# Binding a strand edge on a DUF192 protein

An exposed β-strand edge poses a chemical problem: its backbone offers hydrogen bonds, but water already satisfies them. A binder must replace that water while fitting the polar and oily side chains nearby. Here the target is a DUF192 domain-containing protein from Betaproteobacteria, and its partner is a 63-residue minibinder.

Target sequence: MKRLIHILLITFTSLVAMAQDGPQTNLPRIKLQAGMYQIDAQVAQTPEQRSIGLMYRAEMPTHEGMLFVFEQPSAQCFWMKNTLLPLTAAFVADDGTIVNLADMKPQTTDAHCSTKPVRFVLEMHQGWFAKKGFKAGTRLGGTPFKP

Starting binder: DKTLEIALKFLDKFPYFREKHGAKYVTMDLDEEEMKVLQALLKFMKDKGLSPEEAYEVVKALQ

In silico complex, binder last:
């Protein structure tokens, strides 16, 4: 009896720990456009998906990113806790216009916030927007944005 | 001072979210004045190299 209880407790603890500590890599994807470039974005739409984001991700193809989708325009503040990749956040208005950009250092907890209420945040590899000449005022294309 | 009260609210909220949930983001419904305070606070912290905890003590001392 005591050995069976010990084995069950160990097994339960291991399963819970493994379920909570991994990258999410199986989100729906959409195509976005920035000028001549196509972005293959994973969509984080539920509170749970958005809370994890790109945390624990060790690598990501250069043309890929994550689009965070919110139900209402609000101030959004992002940080890089448990996030290994250097990222840039684009805070994006309903029509696809980049409101502001923030370069975010891996594994830091300083806040990077939208300068206006937004429904969309797009995370790309740090430098992706700057290297391609994109900045605040650039209009992204794709299905989630209003014409 | 209403501005300092708003700033302290932000500074109190950031460590709480970081520690409790480990969440990637915080969503806030802010009016236009609160948005201005947030931007000024973030610029201040960046310019001075302050953590939220350090900034809290600085702003609290201004009251």
């Amino acid at each position: 009896m005591k050995r069976l209880i010990h084995i069950l407790l160990i097994t339960f603890t291991s399963l819970v720990a493994m379920a909570q500590d991994g990258p999410q890599t199986n989100l729906p994807r959409i195509k976005l456009q920035a000028g001549m470039y196509q972005i293959d974005a994973q969509v984080a739409q539920t509170p749970e998906q958005r809370s994890i984001g790109l945390m624990y991700r060790a690598e990501m193809p250069t043309h890929e990113g994550m689009l965070f989708v919110f139900e209402q325009p609000s101030a959004q503040c992002f940080w890089m806790k448990n996030t290994l990749l250097p990222l840039t956040a684009a805070f994006v208005a309903d029509d696809g216009t980049i409101v502001n950009l923030a370069d975010m250092k891996p594994q830091t907890t300083d806040a990077h916030c939208s300068t206006k209420p937004v429904r969309f945040v797009l995370e790309m590899h740090q430098g992706w927007f700057a290297k391609k000449g994109f900045k605040a005022g650039t209009r992204l294309g794709g299905t989630p944005f209003k014409p | 001072d209403k501005t300092l009260e708003i700033a302290l609210k932000f500074l109190d909220k950031f460590p709480y979210f970081r520690e409790k949930h480990g969440a990637k983001y915080v969503t806030m419904d802010l009016d236009e004045e609160e948005m201005k305070v947030l931007q000024a606070l973030l610029k201040f912290m960046k310019d001075k190299g302050l953590s939220p905890e350090e900034a809290y003590e600085v702003v609290k001392a201004l009251q």

Every structure and outcome here is computed, and none is measured. Each variant is built on the current lead, the best design so far, and compared with it. Target residues are marked as such; all others belong to the binder.

## The strand and the first helix

Thr27, on the binder's strand, rests against and hydrogen-bonds to target Gln76, while Asp29 bonds to target Ser74. How does Thr27→Trp + Asp29→Thr rate for predicted binding?

Very harmful, most likely. No reliable bound arrangement emerges. Tryptophan may crowd the strand, but either replacement could be responsible.

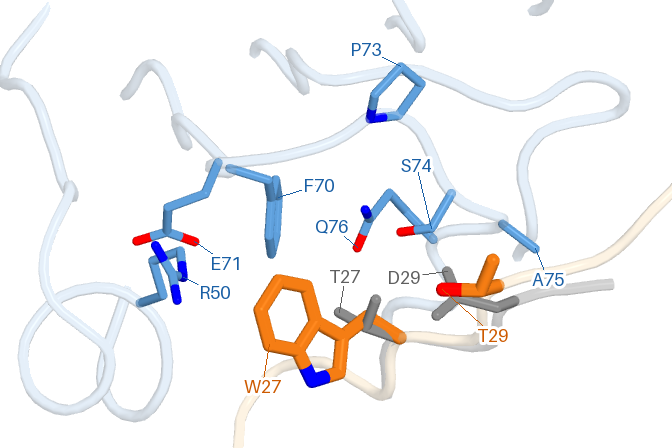
Thr27→Trp + Asp29→Thr near target Ser74 and Gln76, with old side chains gray, new ones orange and target residues blue. Dashes in these pictures mark polar contacts in a single prediction; a bond that most other predictions lack is treated as absent in the text.

Phe17, in the first helix, touches target Trp79. Loop residue Lys24 lies against target Ser51, Met55, Phe68 and Phe78 and forms a salt bridge with target Glu123. Would Phe17→Trp + Lys24→Arg be a gain or a loss?

A predicted gain, making this the current lead. Trp17 still meets target Trp79. Arg24 keeps the salt bridge, leaves the target phenylalanines and adds a hydrogen bond to target Thr83. Either the larger ring or the added bond could help.

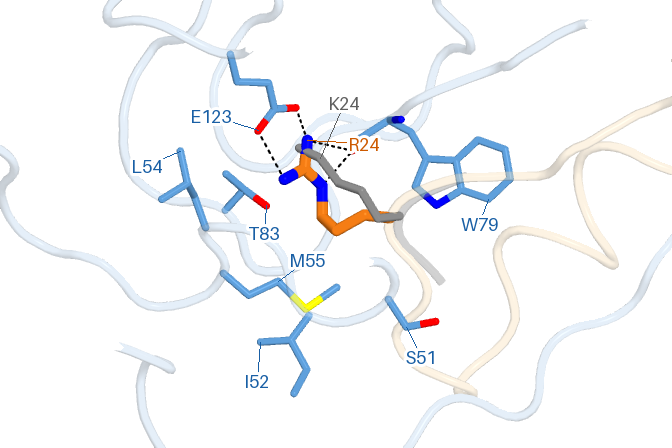
Lys24→Arg near target Thr83 and Glu123, with the old binder laid onto the new pose.

Pro15, in the first helix, has no lasting target contact. True or false: with Pro15→Ile, predicted binding weakens?

False; it improves, and Ile15 is carried forward. It makes no steady contact either, but neighbouring Phe14 now reaches target Cys77. Removing proline may let the helix settle more favorably.

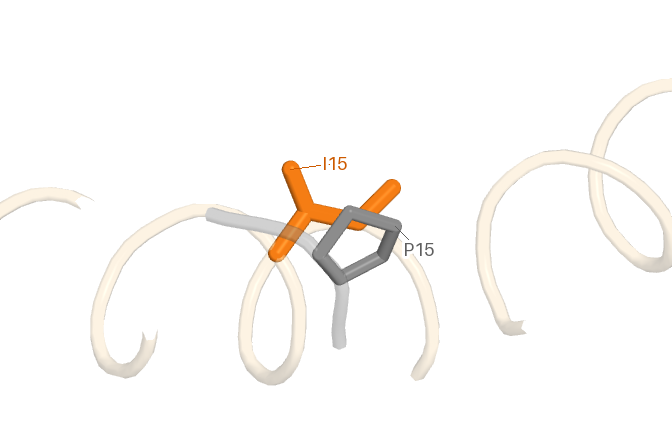
Pro15→Ile, with no target residue close enough to draw.

## The loops and their neighbours

The Ala23 backbone bonds to target Trp79, and Arg24 pairs with target Glu123. Strand residue Tyr25 nestles among target Arg50, Ser51, Phe70 and Phe78, while Gln39, in the second helix, meets target Ser114 and Thr115. Does binding get worse or better with Ala23→Glu + Arg24→Asn + Tyr25→Asp + Gln39→Tyr?

Far worse, the prediction says, with no convincing complex. Losing a positive charge and an aromatic ring while adding acids near target Glu123 is a plausible cause, though the effects cannot be separated.

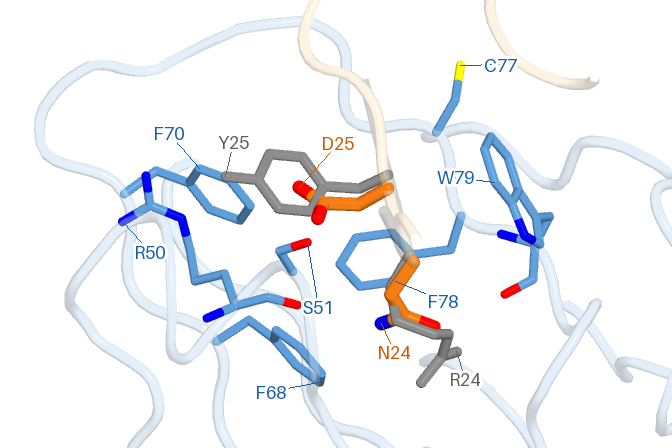
Arg24→Asn + Tyr25→Asp near target Arg50, Phe70 and Phe78.

Asp29, in the loop after the strand, hydrogen-bonds to target Ser74. Does Asp29→Gln make the binder stick better?

No, predicted binding stays roughly where it was, and Asp29 remains. Glutamine keeps that bond and adds another to the backbone of target Pro73. The negative charge seems dispensable, and the extra bond may only repay the cost of displacing water.

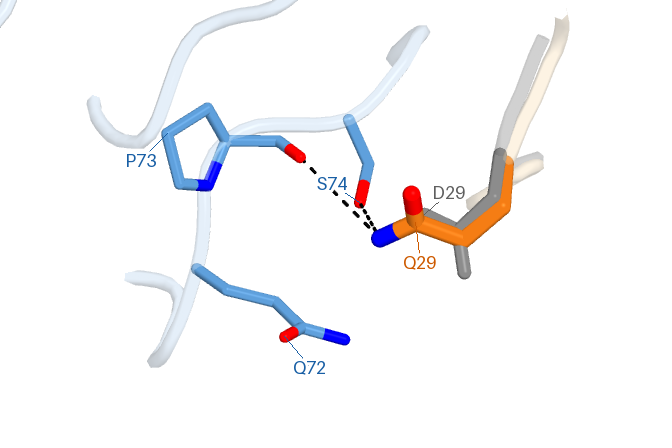
Asp29→Gln beside target Pro73 and Ser74.

Arg18, in the first helix, leans on target Trp79 and Thr109 and makes a backbone hydrogen bond to target Lys81. How would you rate Arg18→Asn?

Beneficial in the prediction, and it becomes the current lead. Asn18 preserves those contacts, and Leu42 now touches target Ala111. A shorter side chain may cost less to immobilize, but the contacts offer no clear explanation.

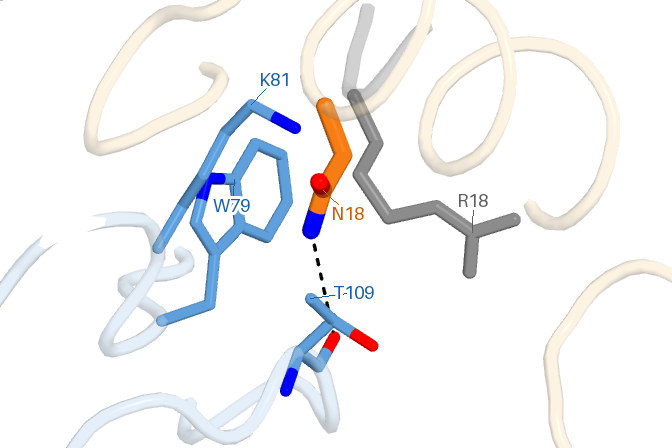
Arg18→Asn beside target Trp79, Lys81 and Thr109.

Asn18 touches target Trp79 and Thr109, Met28 pairs its backbone with target Ala75, and Asp29 bonds to target Ser74. Leu42, in the second helix, covers target Ala111 and Cys113. Is Asn18→Thr + Met28→Ile + Asp29→Ser + Leu42→Tyr a gain or a loss?

A large predicted loss. Ile28 keeps the pairing, but Thr18 leaves target Thr109 and Ser29 only grazes target Ser74. Tyr42 meets target Ala111 and His112, and both it and Leu38 lose target Cys113. Several small disruptions may add up.

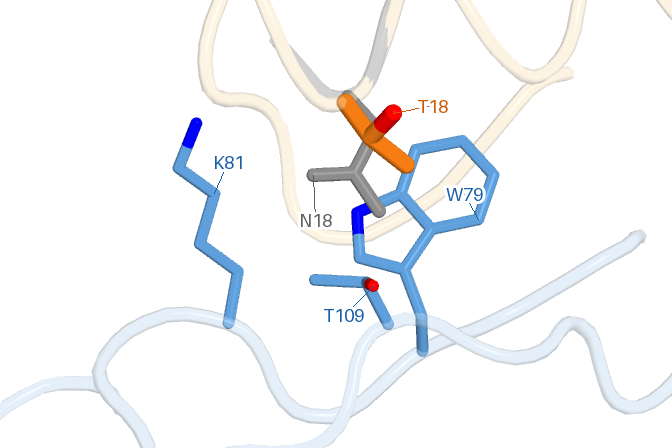
Asn18→Thr near target Trp79, Lys81 and Thr109.

Ala23 sits against target Ser51, and Tyr25 contacts target Arg50, Ser51, Phe70 and Phe78. True or false: Ala23→Phe + Tyr25→Lys binds less well than the current lead?

True, far less well by prediction, and the binder finds no dependable placement. Lysine may be repelled by target Arg50, while phenylalanine may overfill alanine's space.

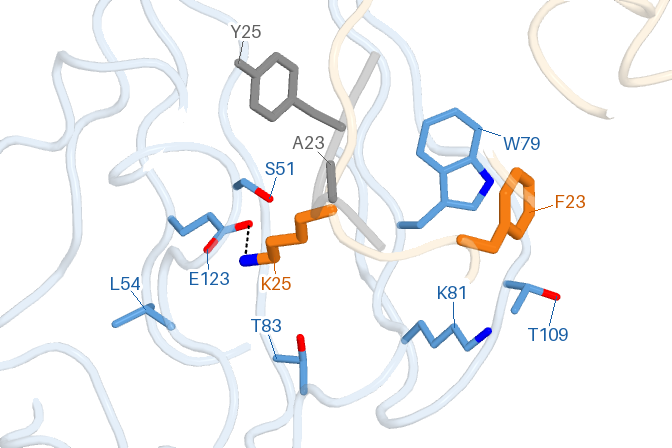
Ala23→Phe + Tyr25→Lys with target Ser51, Trp79 and Lys81.

## Around the target's central strand

Phe14 touches target Cys77 and Ala111. Val26 and Met28 pair with the backbones of target Cys77 and Ala75, Val26 also contacts target Trp79, and Gln39 rests on target Thr115. Is binding worse or better with Phe14→Leu + Val26→Trp + Met28→Val + Gln39→Phe?

Much worse, as modelled. Strand pairing survives and Phe39 still meets target Thr115, but Leu14 scarcely reaches target Ala111. Asn18 loses target Lys81 and Thr109, and Asp29 loses target Ser74, suggesting that the altered shapes shift the binder.

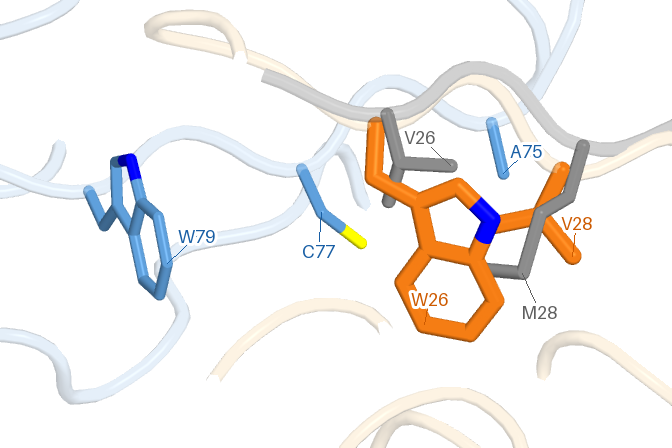
Val26→Trp + Met28→Val along target Ala75, Cys77 and Trp79.

Asn18 contacts target Trp79, Lys81 and Thr109, while Arg24 bonds to target Thr83 and Glu123. Does Asn18→Ile + Arg24→Trp improve the binder's grip?

No, it makes predicted binding far worse. Ile18 retains its partners. Trp24 lies against target Ser51, Met55, Trp79 and Lys81 but gives up both of those bonds. The missing positive charge is the likeliest cause, although it is not tested alone here.

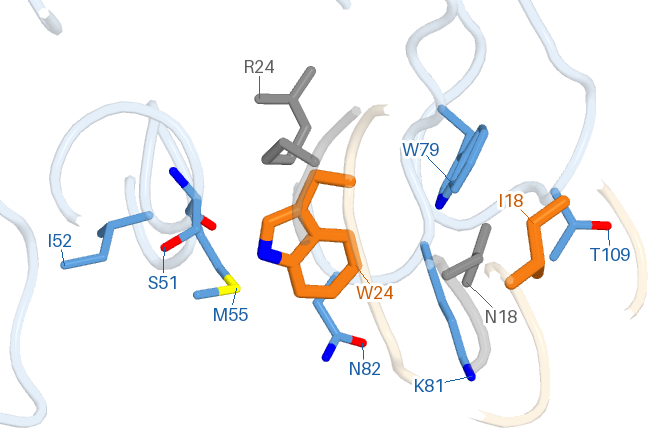
Asn18→Ile + Arg24→Trp near target Met55, Trp79 and Lys81.

Ala23 touches target Ser51, and Tyr25 hydrogen-bonds to target Arg50 with its ring against target Phe70 and Phe78. How does Ala23→Asp + Tyr25→Glu rate?

Strongly harmful in the prediction, even though Glu25 forms a salt bridge with target Arg50 and still reaches both rings. Asp23 keeps alanine's contacts. Stripping water from these acids probably costs more than the bridge returns.

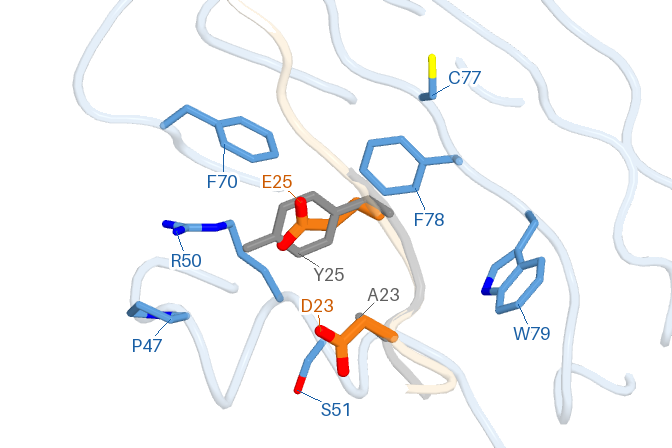
Ala23→Asp + Tyr25→Glu near target Arg50, Ser51, Phe70 and Phe78.

Phe14 lies over target Cys77 and Ala111. Would Phe14→Leu alone be a gain or a loss?

A predicted loss. Leucine merely brushes target Trp79 and Ala111, while Tyr25 loses target Ser51 and Leu42 loses target Ala111. Hydrophobicity alone seems insufficient without the ring's reach. The earlier combination containing Leu14 fares worse still, so its other replacements probably add harm.

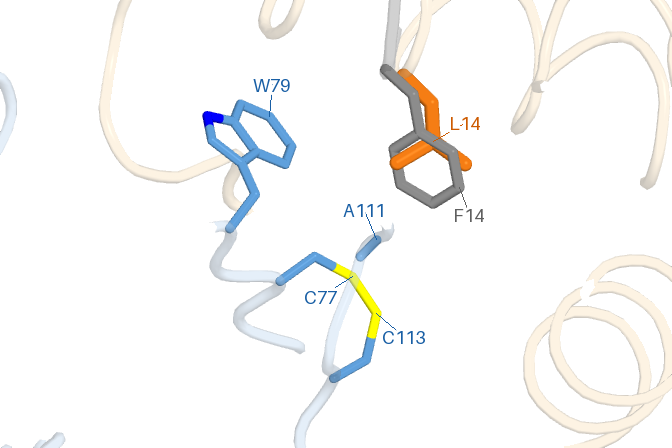
Phe14→Leu near target Cys77, Trp79 and Ala111.

Arg24 touches target Ser51, Ile52 and Met55 and bonds to target Thr83 and Glu123. True or false: Arg24→Lys weakens predicted binding?

True, so arginine stays. Lysine keeps both bonds and reaches target Phe68 and Phe78, but loses target Ile52, and Ala23 slips off target Ser51. Arginine's broader tip may fit better in this lead, though the contacts do not settle why.

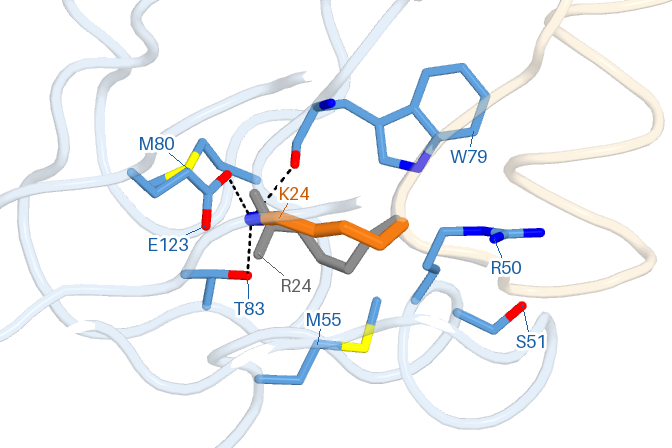
Arg24→Lys near target Met55, Thr83 and Glu123.

## Both helices and the segment between them

Asn18 meets target Trp79, Lys81 and Thr109, His21 in the same helix has no steady partner, and Arg24 pairs with target Glu123. Met35, in the second helix, touches target Ala75, Thr115 and Lys116. Does binding get worse or better with Asn18→Arg + His21→Ser + Arg24→Lys + Met35→Phe?

Better, by prediction, and all four enter the current lead. Phe35 extends to target Pro117, and Trp17 gains target Cys77, Phe78 and Ala111. Arg18 hydrogen-bonds to target Thr109, Lys24 keeps the salt bridge, and Ser21 makes no lasting contact. Since Arg18 and Lys24 each lose their single comparisons, the gain plausibly comes from Phe35, Ser21 or the combination.

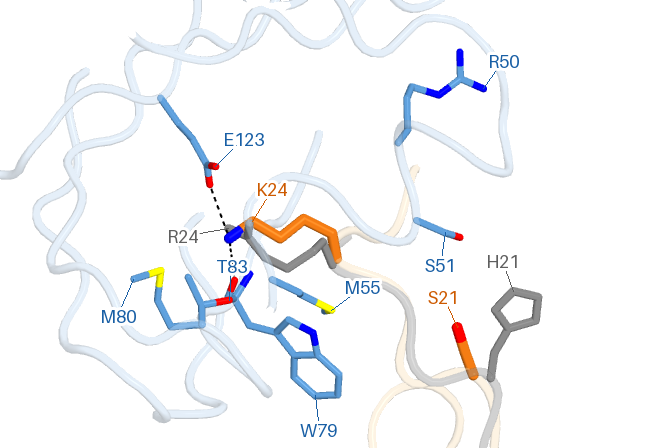
His21→Ser + Arg24→Lys with target Met55, Trp79 and Glu123.

Lys24 reaches past target Met55, Phe68 and Phe78 to pair with target Glu123. Does Lys24→Leu make the binder hold more tightly?

No, predicted binding becomes far worse. Backbone pairing with target Ser51 and Trp79 persists, and leucine touches target Ile52, Gly53 and Met55. However, the salt bridge and Trp17's recent gains disappear. This single replacement suggests that the site needs a long, positive side chain.

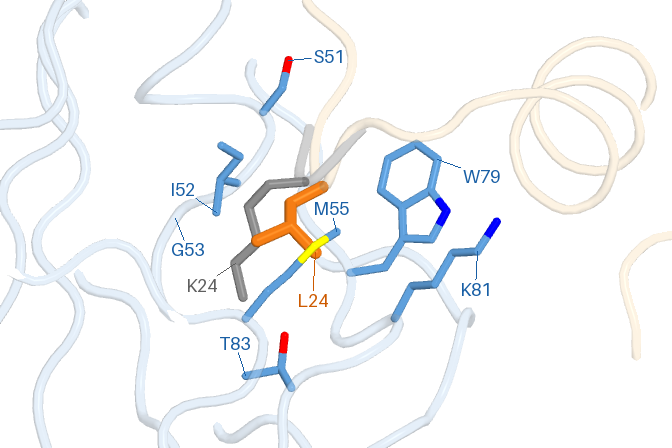
Lys24→Leu near target Ile52, Gly53 and Met55.

Lys13, in the first helix, has no stable target contact, and Val26 pairs with the backbone of target Cys77. How would you rate Lys13→Pro + Val26→Met?

Harmful, as computed. Met26 keeps the pairing and Pro13 gains no partner, so contacts do not explain the loss. Proline, lacking a backbone NH, may disturb the helix.

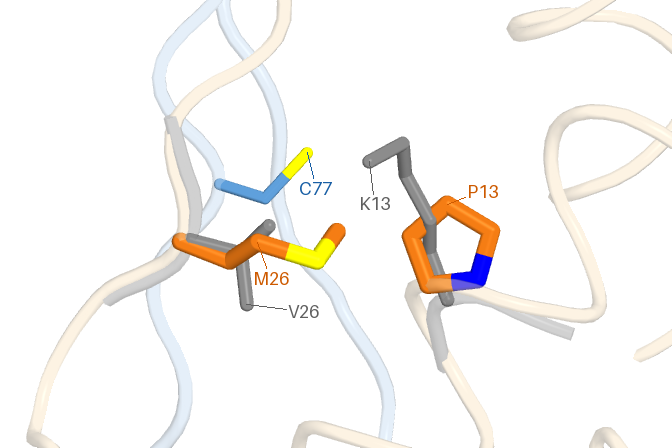
Lys13→Pro + Val26→Met with target Cys77.

Ala23 contacts target Ser51 and Trp79, and Asp29 bonds to target Ser74. Would Ala23→Leu + Asp29→Asn be a gain or a loss?

A predicted loss, although those contacts persist. Because position 29 tolerates uncharged glutamine, suspicion falls on leucine's bulk in the loop, but that remains an inference.

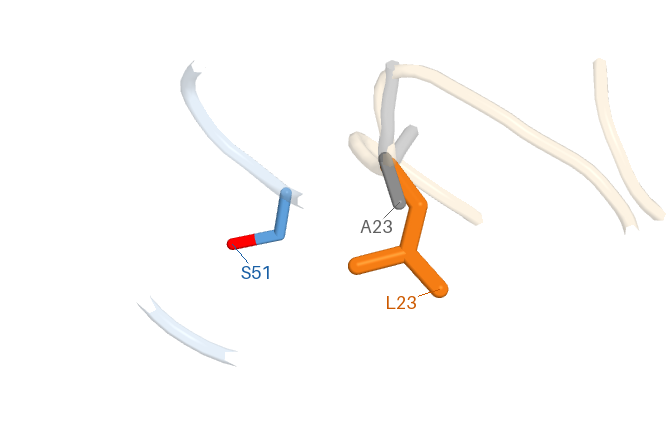
Ala23→Leu beside target Ser51.

Lys24 pairs with target Glu123, Thr27 meets target Gln76, Phe35 spans target Ala75, Thr115, Lys116 and Pro117, and Gln39 touches target Thr115. True or false: Lys24→Arg + Thr27→Ser + Phe35→Met + Gln39→Asn binds less well than the current lead?

True, according to the prediction. Arg24 adds a bond to target Thr83, and Asn39 adds one to the backbone of target Thr115. Yet Ser27 retains only its hydrogen bond to target Gln76, Met35 misses target Pro117, and Trp17 loses target Cys77, Phe78 and Ala111. The looser fit may outweigh the new bonds.

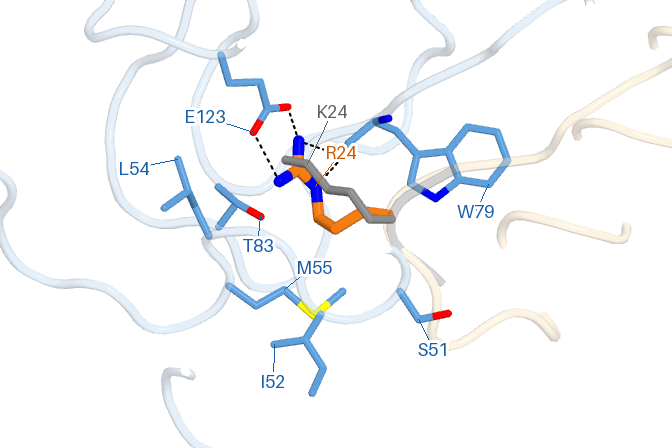
Lys24→Arg near target Met55, Thr83 and Glu123.

## The whole interface

The best design overall comes from Asn18→Arg + His21→Ser + Arg24→Lys + Met35→Phe. It differs from the start by Pro15→Ile + Phe17→Trp + His21→Ser + Met35→Phe and is predicted to bind far better, with a confidently modelled interface.

Final binder: DKTLEIALKFLDKFIYWREKSGAKYVTMDLDEEEFKVLQALLKFMKDKGLSPEEAYEVVKALQ

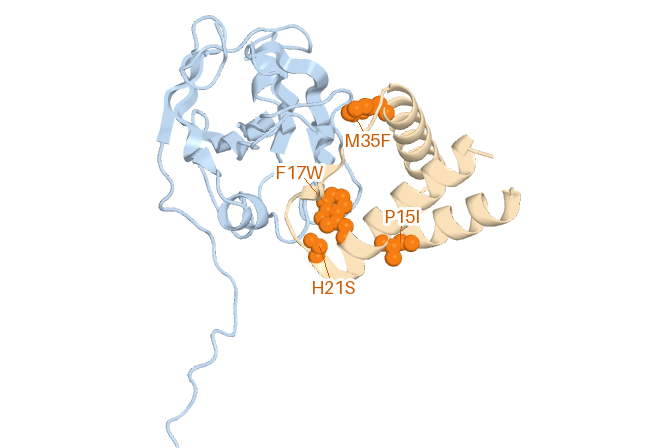
The final complex, with the target pale blue, the binder pale orange and side chains that differ from the start as orange spheres.

The predictions favor a binder whose strand pairs through positions 26 and 28 with target Cys77 and Ala75. Just before it, position 24 needs a long, positive side chain directed at target Glu123. Arginine wins the direct comparison, though lysine serves in the best design. Combined replacements also suggest keeping a small residue at 23, tyrosine at 25 against target Phe70 and Phe78, and threonine at 27. Position 29 accepts aspartate or glutamine beside target Ser74.

On the helices, the predictions favor aromatic side chains at 14, 17 and 35, although only Phe14 is tested alone. Leucines at 38 and 42 cover target Cys113, and position 18 can hold asparagine or arginine, with asparagine ahead when compared directly. The predictions argue against proline in the first helix, an uncharged residue at 24, and variants that pair a charge at 25 with bulk or acid at 23. They give no support to trading a close nonpolar fit for extra polar bonds.